Student: The target is a GDSL esterase/lipase from Acorus, possibly a single domain of it: MSLLSTLSRRLKTLYSLGARKFVLLNINPNGCAPVVTAPMSGLCNEAINAAILYYNAHLRLLVDHLRLSMPDSKLVYINAYKIIRDIIDDPTHEGFSEVKQPCCKVSSNGLLCERGRSVCQRRNSYLYFDGLHVTDAVNALIARKAYGTNNIFEAYPTNVKNLARL

The starting nanobody is: QVQLVESGGGLVQAGGSLRLSCAASGSISNIASMGWYRQAPGKQRELVAAILVNGVTTYADSVKGRFTISRDNAKNTVYLQMNSLKPGDTAVYYCNLVEFIINGIRFYWGQGTQVTVSS

The two are predicted to dock like this:
């Protein structure tokens, strides 16, 4: 809760300096990241994901509140959580073949790549690059959906293309 | 840098009780969840209990009714009260903390504390 109040103050500061168009991304389903799933035989930790959903729900409410309290502002909420969860649930639909294993060889703590190691051959088919971070392919997909999706569950209340025309 | 310090493990006879503690130290501003996992030799690490930022708790079916998770927000400390212990509860118990940051989370494990339940 205190993180969202800090974010709210920062956005209001930007608004007071003249910003009017905002794009806010929610938090990924990090209970499915390799650092979490490797010690759990590849299964997502849904308790971590539930905490993230709690935060994301409050972030969505904050966006609606800020739209009212910052006149003439336009705020778009990008549901990165849902976009990534959809990849996990149906990987081949978006061209992914590996949603559990990281592309790099991770260090013993499971988070970052080991120095001097090989990476996977087909990065564009992997969801995760290291123990926590998604690949550039996933970031590009999130960006494409943020820009042009017509699905209000992916971008709310509209996409970034429409935001840019306002 | 967050450090998780577990304590309270040990050897106990079946039917006995233990209370695990995990204190988080360092610069922590927004805890999303804290919890306990366990791993027996040759087995997968499994969630035992978690407490979320909103106070909601969740438990593995195998420990419901016997274990209770609680948190002291002022101390950034999570507790696991383990009652009616069984030999099958023998494992290394790991504390977990998830911290919200802008645009993400940080994820921390403790080094683990051994719990051994003798028959």

Tutor: Every structure and binding outcome here comes from prediction, and nothing is measured.

Student: Numbering each chain sequentially, what does F to M at position 100 in the binder's CDR3 do?

Tutor: It comes out far behind in the prediction. In the starting design, F100 rests against the target's I27 and the helical residues A51, I52 and Y55. With methionine, the complex has no reliable predicted arrangement, so there are no new contacts to compare. A flexible chain may be a poor substitute for a rigid ring on this hydrophobic patch.

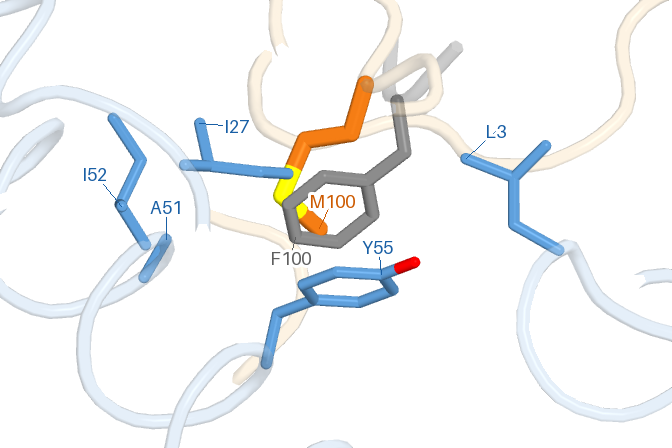
F to M at position 100 near target L3, I27, A51, I52 and Y55, with the old side chain gray, the new one orange and the target's residues blue. Dashes in these pictures mark polar contacts in a single prediction; some don't hold up in repeat predictions, and the text doesn't count them.

Student: What about A to L at position 32, in CDR1?

Tutor: Predicted affinity is much higher, and this variant becomes the parent. Alanine only grazes target A51, whereas leucine lies against both I48 and A51, probably filling space beside that helix.

The rest of the interface shifts too. Binder Y37 and F107 gain contacts with target P39 and L111, respectively, and binder L47 forms a backbone hydrogen bond with P39. Binder N30 loses its hydrogen bond to the target's L3 backbone, and CDR2 lets go of target A50 and Y54.

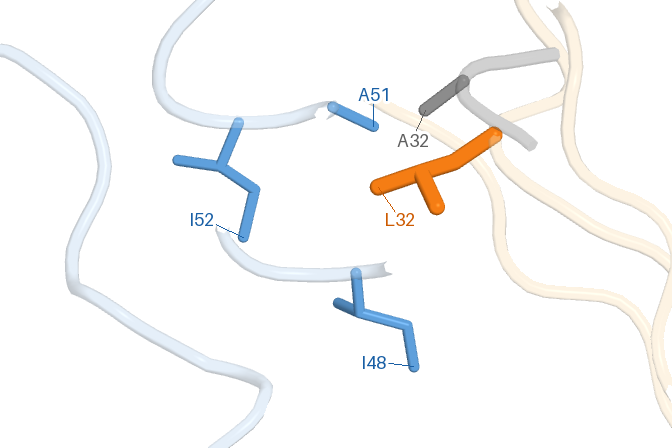
A to L at position 32, with target I48, A51 and I52.

Student: How does I to L at position 102, in CDR3, fare?

Tutor: It is predicted to weaken binding, so the parent stays. Isoleucine sits against L3 in the target's N-terminal helix, while leucine meets L7 instead. The two are equally large and similarly hydrophobic, which suggests that the position of the branch matters.

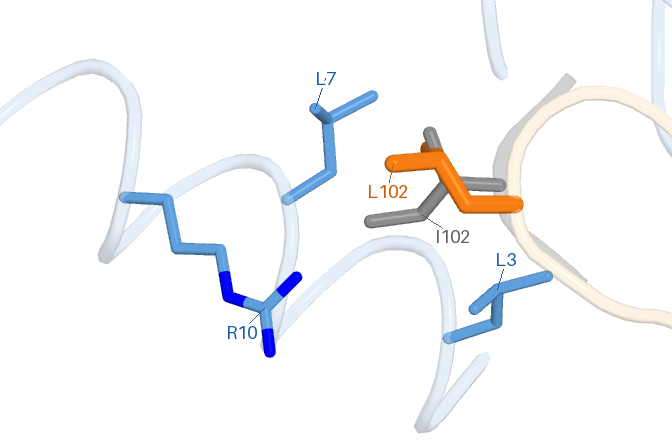
I to L at position 102, with target L3, L7 and R10.

Student: And F to M at position 100, now that the parent carries L32?

Tutor: This variant also falls far behind in the prediction. Methionine keeps the ring's contacts with target I27, I52 and Y55 and adds L3, but loses A51. Binder L32 also comes away from target I48 and A51, and binder L47 loses its backbone bond to target P39. Phenylalanine may therefore help seat the surrounding interface.

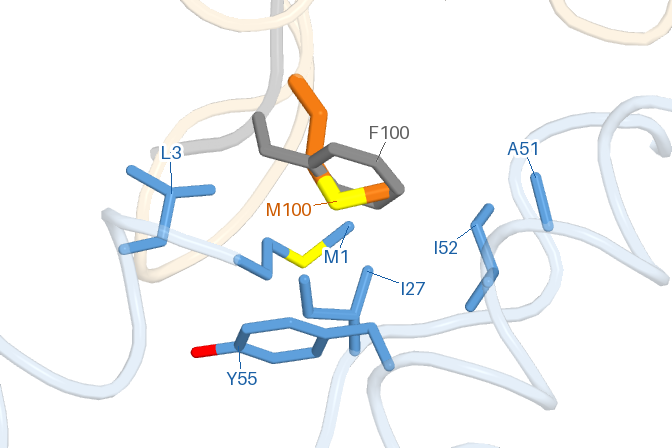
F to M at position 100, with target M1, L3, I27, A51, I52 and Y55.

Student: What happens with V to I at position 98, in CDR3?

Tutor: The mutation is predicted to stabilize the complex greatly, and it is carried forward. In the parent, valine has no consistent contact with the target, while the longer isoleucine just reaches target I48. Binder N30 also regains its hydrogen bond to the target's L3 backbone. The extra carbon may tighten the local fit, though these small contact changes do not fully explain so large a gain.

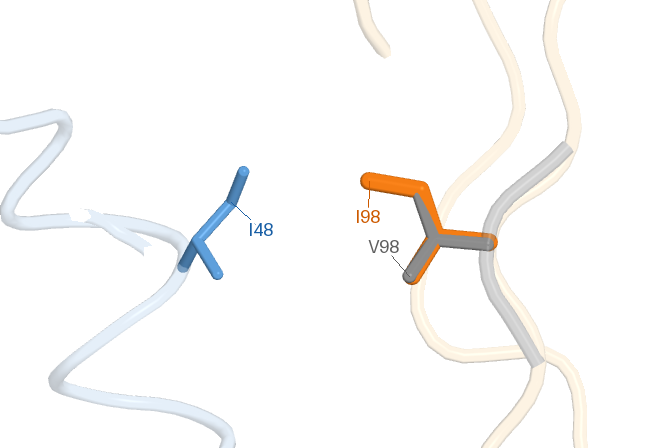
V to I at position 98, with target I48.

Student: Suppose we change L to E at position 52, in CDR2?

Tutor: Predicted affinity drops sharply. The parent's L52 leans on target A47, and the glutamate variant cannot be placed on the target with confidence. An alanine offers nothing to compensate a charge, so the likely cost is losing a nonpolar contact while crowding a group that prefers water.

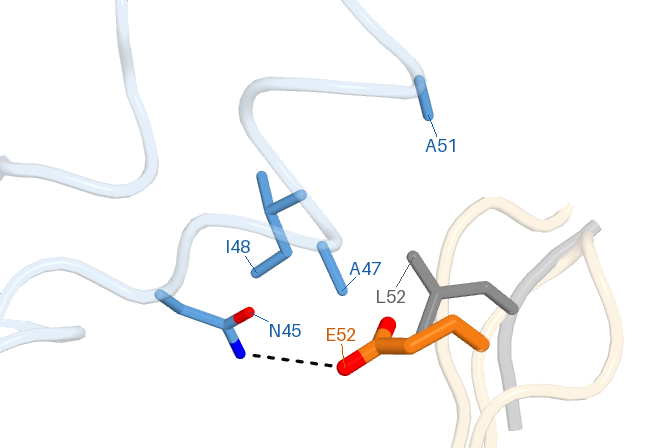
L to E at position 52, with target N45, A47, I48 and A51.

Student: What does F to Y at position 100 give?

Tutor: It is predicted to weaken binding severely. Phenylalanine's contacts with target I27, A51, I52 and Y55 give way to an uncertain binding mode. Tyrosine adds only a hydroxyl, so I infer that the patch lacks either room or a hydrogen-bonding partner for it.

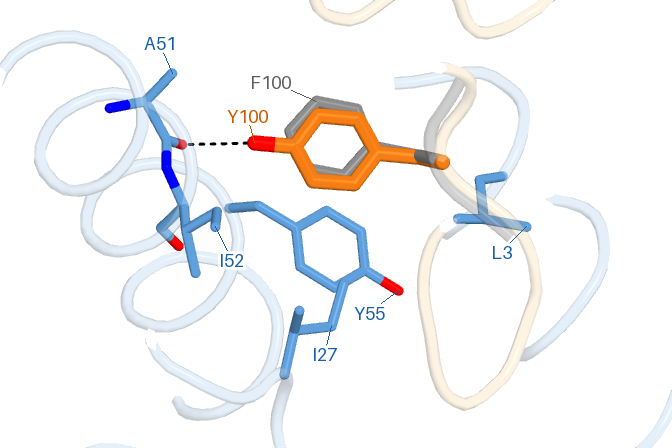
F to Y at position 100, with target L3, I27, A51, I52 and Y55.

Student: How about L to Y at position 32?

Tutor: The prediction puts it far behind the parent. Leucine fits against target I48 and A51, but tyrosine yields no dependable model of the complex. Although growing from alanine to leucine helps, a long, rigid ring may be more than this space can hold.

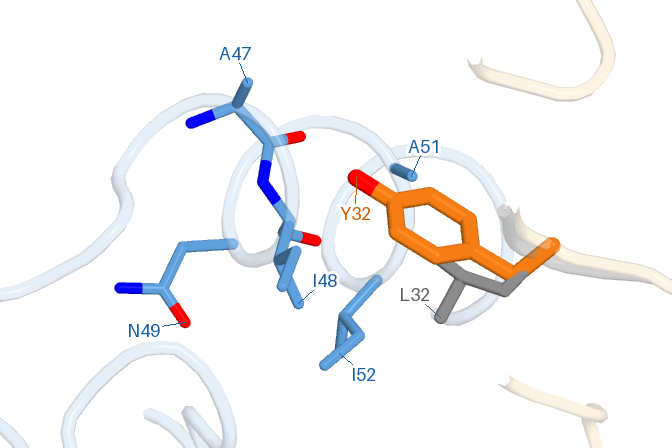
L to Y at position 32, with the variant overlaid on the parent's pose near target A47, I48, N49, A51 and I52.

Student: And L to N at position 32?

Tutor: That is predicted to destabilize the complex strongly, and again the binder's placement is uncertain. Asparagine is close to leucine in size, but it would present a polar amide to the hydrocarbon side chains of target I48 and A51. Taken with alanine and tyrosine, this points to a need for both moderate size and nonpolar character.

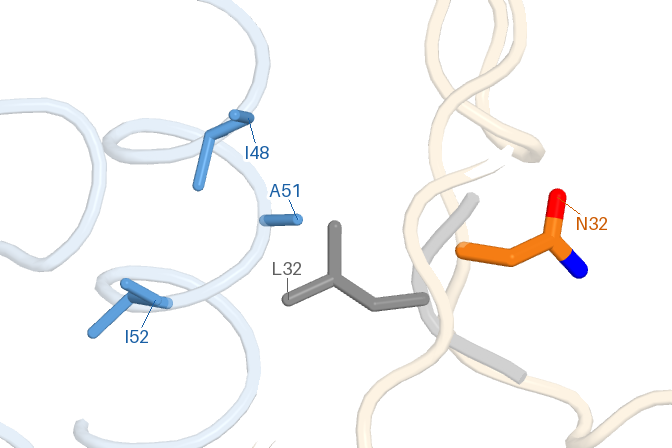
L to N at position 32, with target I48, A51 and I52.

Student: What is the effect of L to S at position 52?

Tutor: Predicted affinity is lower, though the drop is smaller than with glutamate. Serine only brushes target A47, where leucine makes a full contact, and binder V56 now meets A47. Binder N30 loses its bond to the target's L3 backbone, while binder Q44 and F107 lose target A38 and V36, respectively. Both replacements are consistent with A47 favoring a substantial hydrophobic partner, so leucine stays.

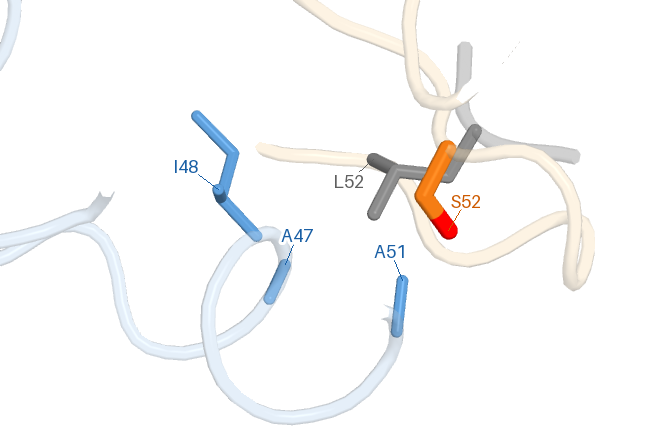
L to S at position 52, with target A47, I48 and A51.

Student: What about F to N at position 107, in CDR3?

Tutor: It trails the parent by a wide margin in the prediction. F107 lies against another hydrophobic patch, made of the target's helical V35 and V36 and loop residues L111 and L132. With asparagine, no trustworthy arrangement emerges. A small polar amide probably cannot cover the surface that the ring spans.

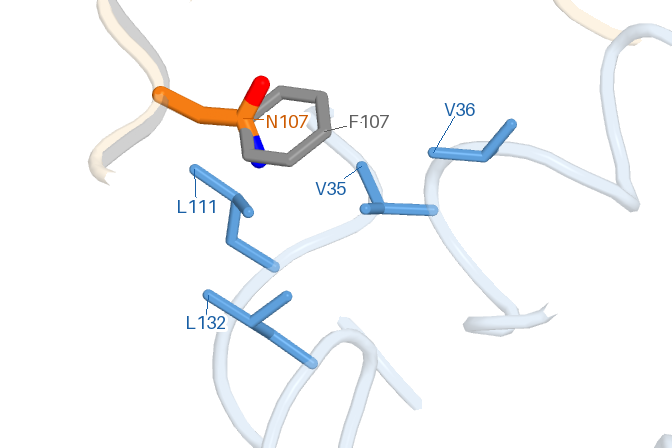
F to N at position 107, with the variant overlaid on the parent's pose near target V35, V36, L111 and L132.

Student: Staying in CDR3, what does G to A at position 104 do?

Tutor: Binding is predicted to be much weaker. Glycine only skims target I27, and the alanine variant has no well-defined place on the target. So light a contact does not explain the loss. Glycine may permit a backbone turn that other residues find strained, or there may be no space for even a methyl group.

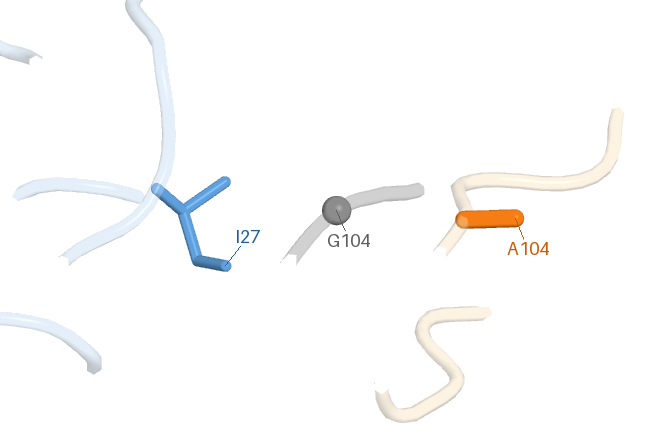
G to A at position 104, with target I27.

Student: And G to L at position 104?

Tutor: This too is predicted to destabilize the complex heavily. Leucine might seem a natural partner for target I27, which glycine scarcely reaches, but the resulting complex is too uncertain to read. With both a small and a larger side chain disfavored, the loop probably depends on glycine's flexibility or compactness.

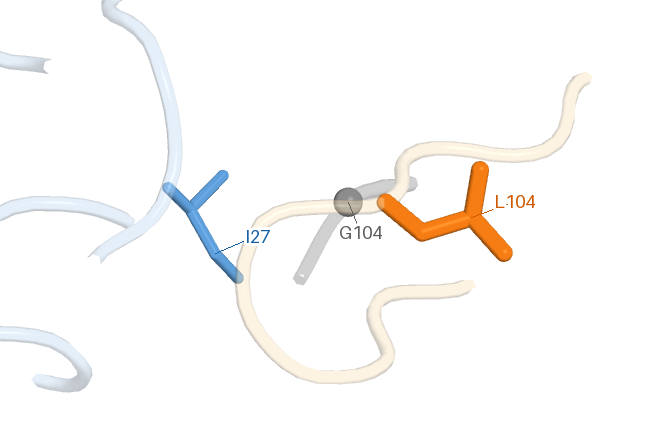
G to L at position 104, with the variant overlaid on the parent's pose near target I27.

Student: How does T to Q at position 58, in CDR2, compare?

Tutor: It comes out ahead in the prediction and becomes the parent. Threonine makes only glancing contact with target A47. Glutamine lies against A47 and hydrogen-bonds to N45 in a target loop, so its length plausibly brings its amide to a suitable partner. Elsewhere, binder N30 gains a hydrogen bond to target S2 and loses its contact with L3, and binder F107 leaves target L132.

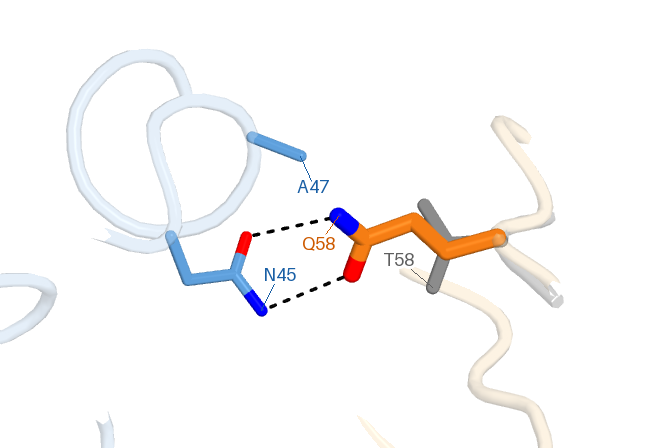
T to Q at position 58, with target N45 and A47.

Student: What about I to L at position 105, in CDR3?

Tutor: Predicted affinity is about the same, and the parent is retained. Both side chains touch the target's N30, but leucine trades target L132 for I52. In turn, binder F107 picks up L132 and binder L32 gives up I52. The binder's own N30 gains contact with target L3 and a hydrogen bond to the M1 backbone. The hydrophobic contacts seem mostly to be redistributed, which could explain the even result.

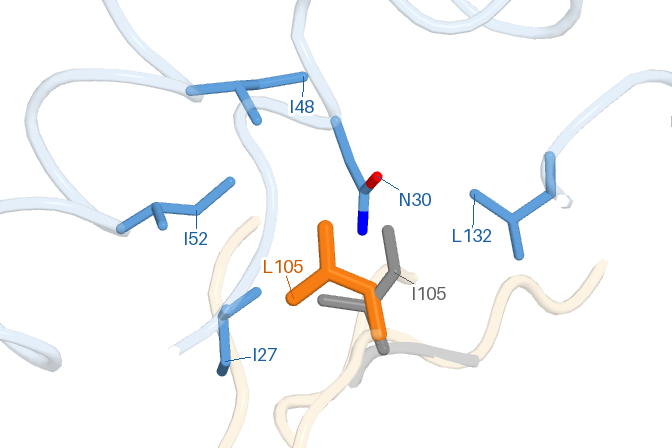
I to L at position 105, with target I27, N30, I48, I52 and L132.

Student: What happens with F to W at position 100?

Tutor: Predicted affinity is far lower. Tryptophan keeps phenylalanine's contacts with target I27, A51, I52 and Y55 and adds L3, but binder L32 loses target I48, A51 and I52. The larger ring may hold CDR1 away from the helix. As with methionine, a new contact at this position comes with losses for a neighbor.

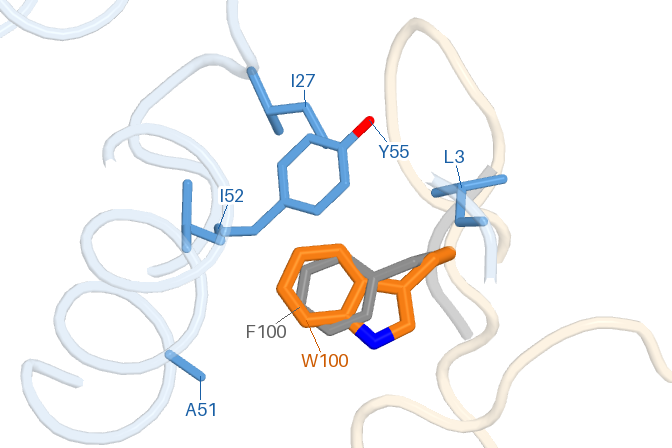
F to W at position 100, with target L3, I27, A51, I52 and Y55.

Student: And F to D at position 100?

Tutor: It is predicted to weaken binding greatly, leaving the binder's position unresolved. Aspartate would put a short, charged group where the ring meets target I27, A51, I52 and Y55. Together with methionine, tyrosine and tryptophan, it suggests that this site selects for phenylalanine's shape as well as its hydrophobicity.

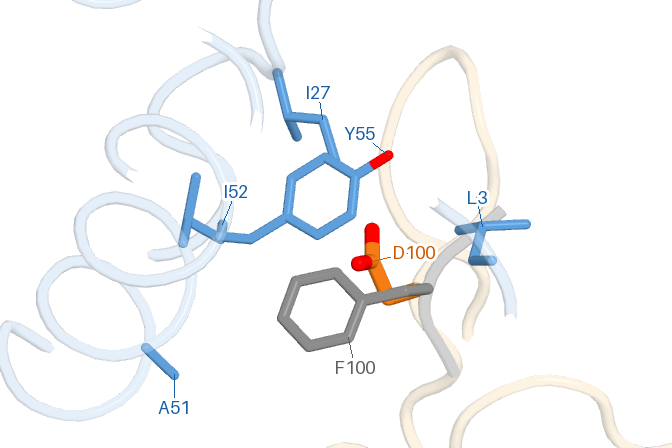
F to D at position 100, with the variant overlaid on the parent's pose near target L3, I27, A51, I52 and Y55.

Student: Which design is best overall?

Tutor: The one combining A to L at position 32, V to I at position 98 and T to Q at position 58. It comes out far ahead of the starting design in the prediction, with a confidently modelled interface.

Its sequence is: QVQLVESGGGLVQAGGSLRLSCAASGSISNILSMGWYRQAPGKQRELVAAILVNGVTQYADSVKGRFTISRDNAKNTVYLQMNSLKPGDTAVYYCNLIEFIINGIRFYWGQGTQVTVSS

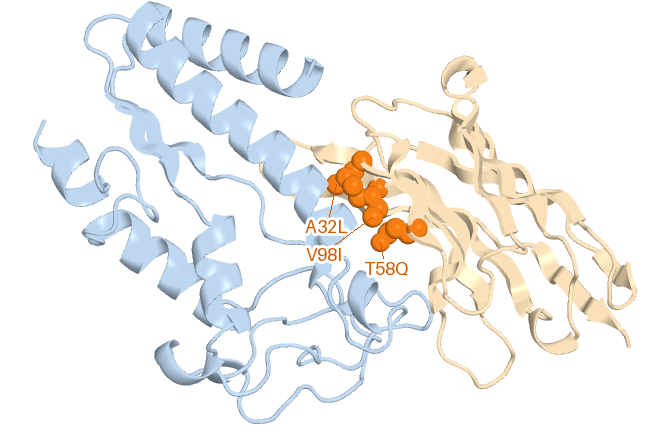
The whole final complex, with the target pale blue, the binder pale orange and the side chains that differ from the start as orange spheres.

Student: So what does this target want from a binder?

Tutor: The predictions favor closely fitted hydrophobic side chains along the target helix running through A47 to Y55. That means phenylalanine at binder position 100 against target I27, A51, I52 and Y55, leucine at 32 against I48, A51 and I52, leucine at 52 against A47, and isoleucine at 98 near I48.

In the rest of CDR3, they favor phenylalanine at 107 over target V35, V36 and L111, isoleucine at 102 beside target L3, and glycine at 104. Position 105 accepts either isoleucine or leucine. A polar side chain is favored where it has a partner, as binder Q58 does in target N45. The model also keeps hydrogen bonds from binder N30 to target S2 and from binder L47 to the target's P39 backbone, though neither binder position is varied.

The predictions argue against polar or charged replacements at 32, 52, 100 and 107, bulkier rings at 32 and 100, a flexible methionine at 100, and adding a side chain at 104.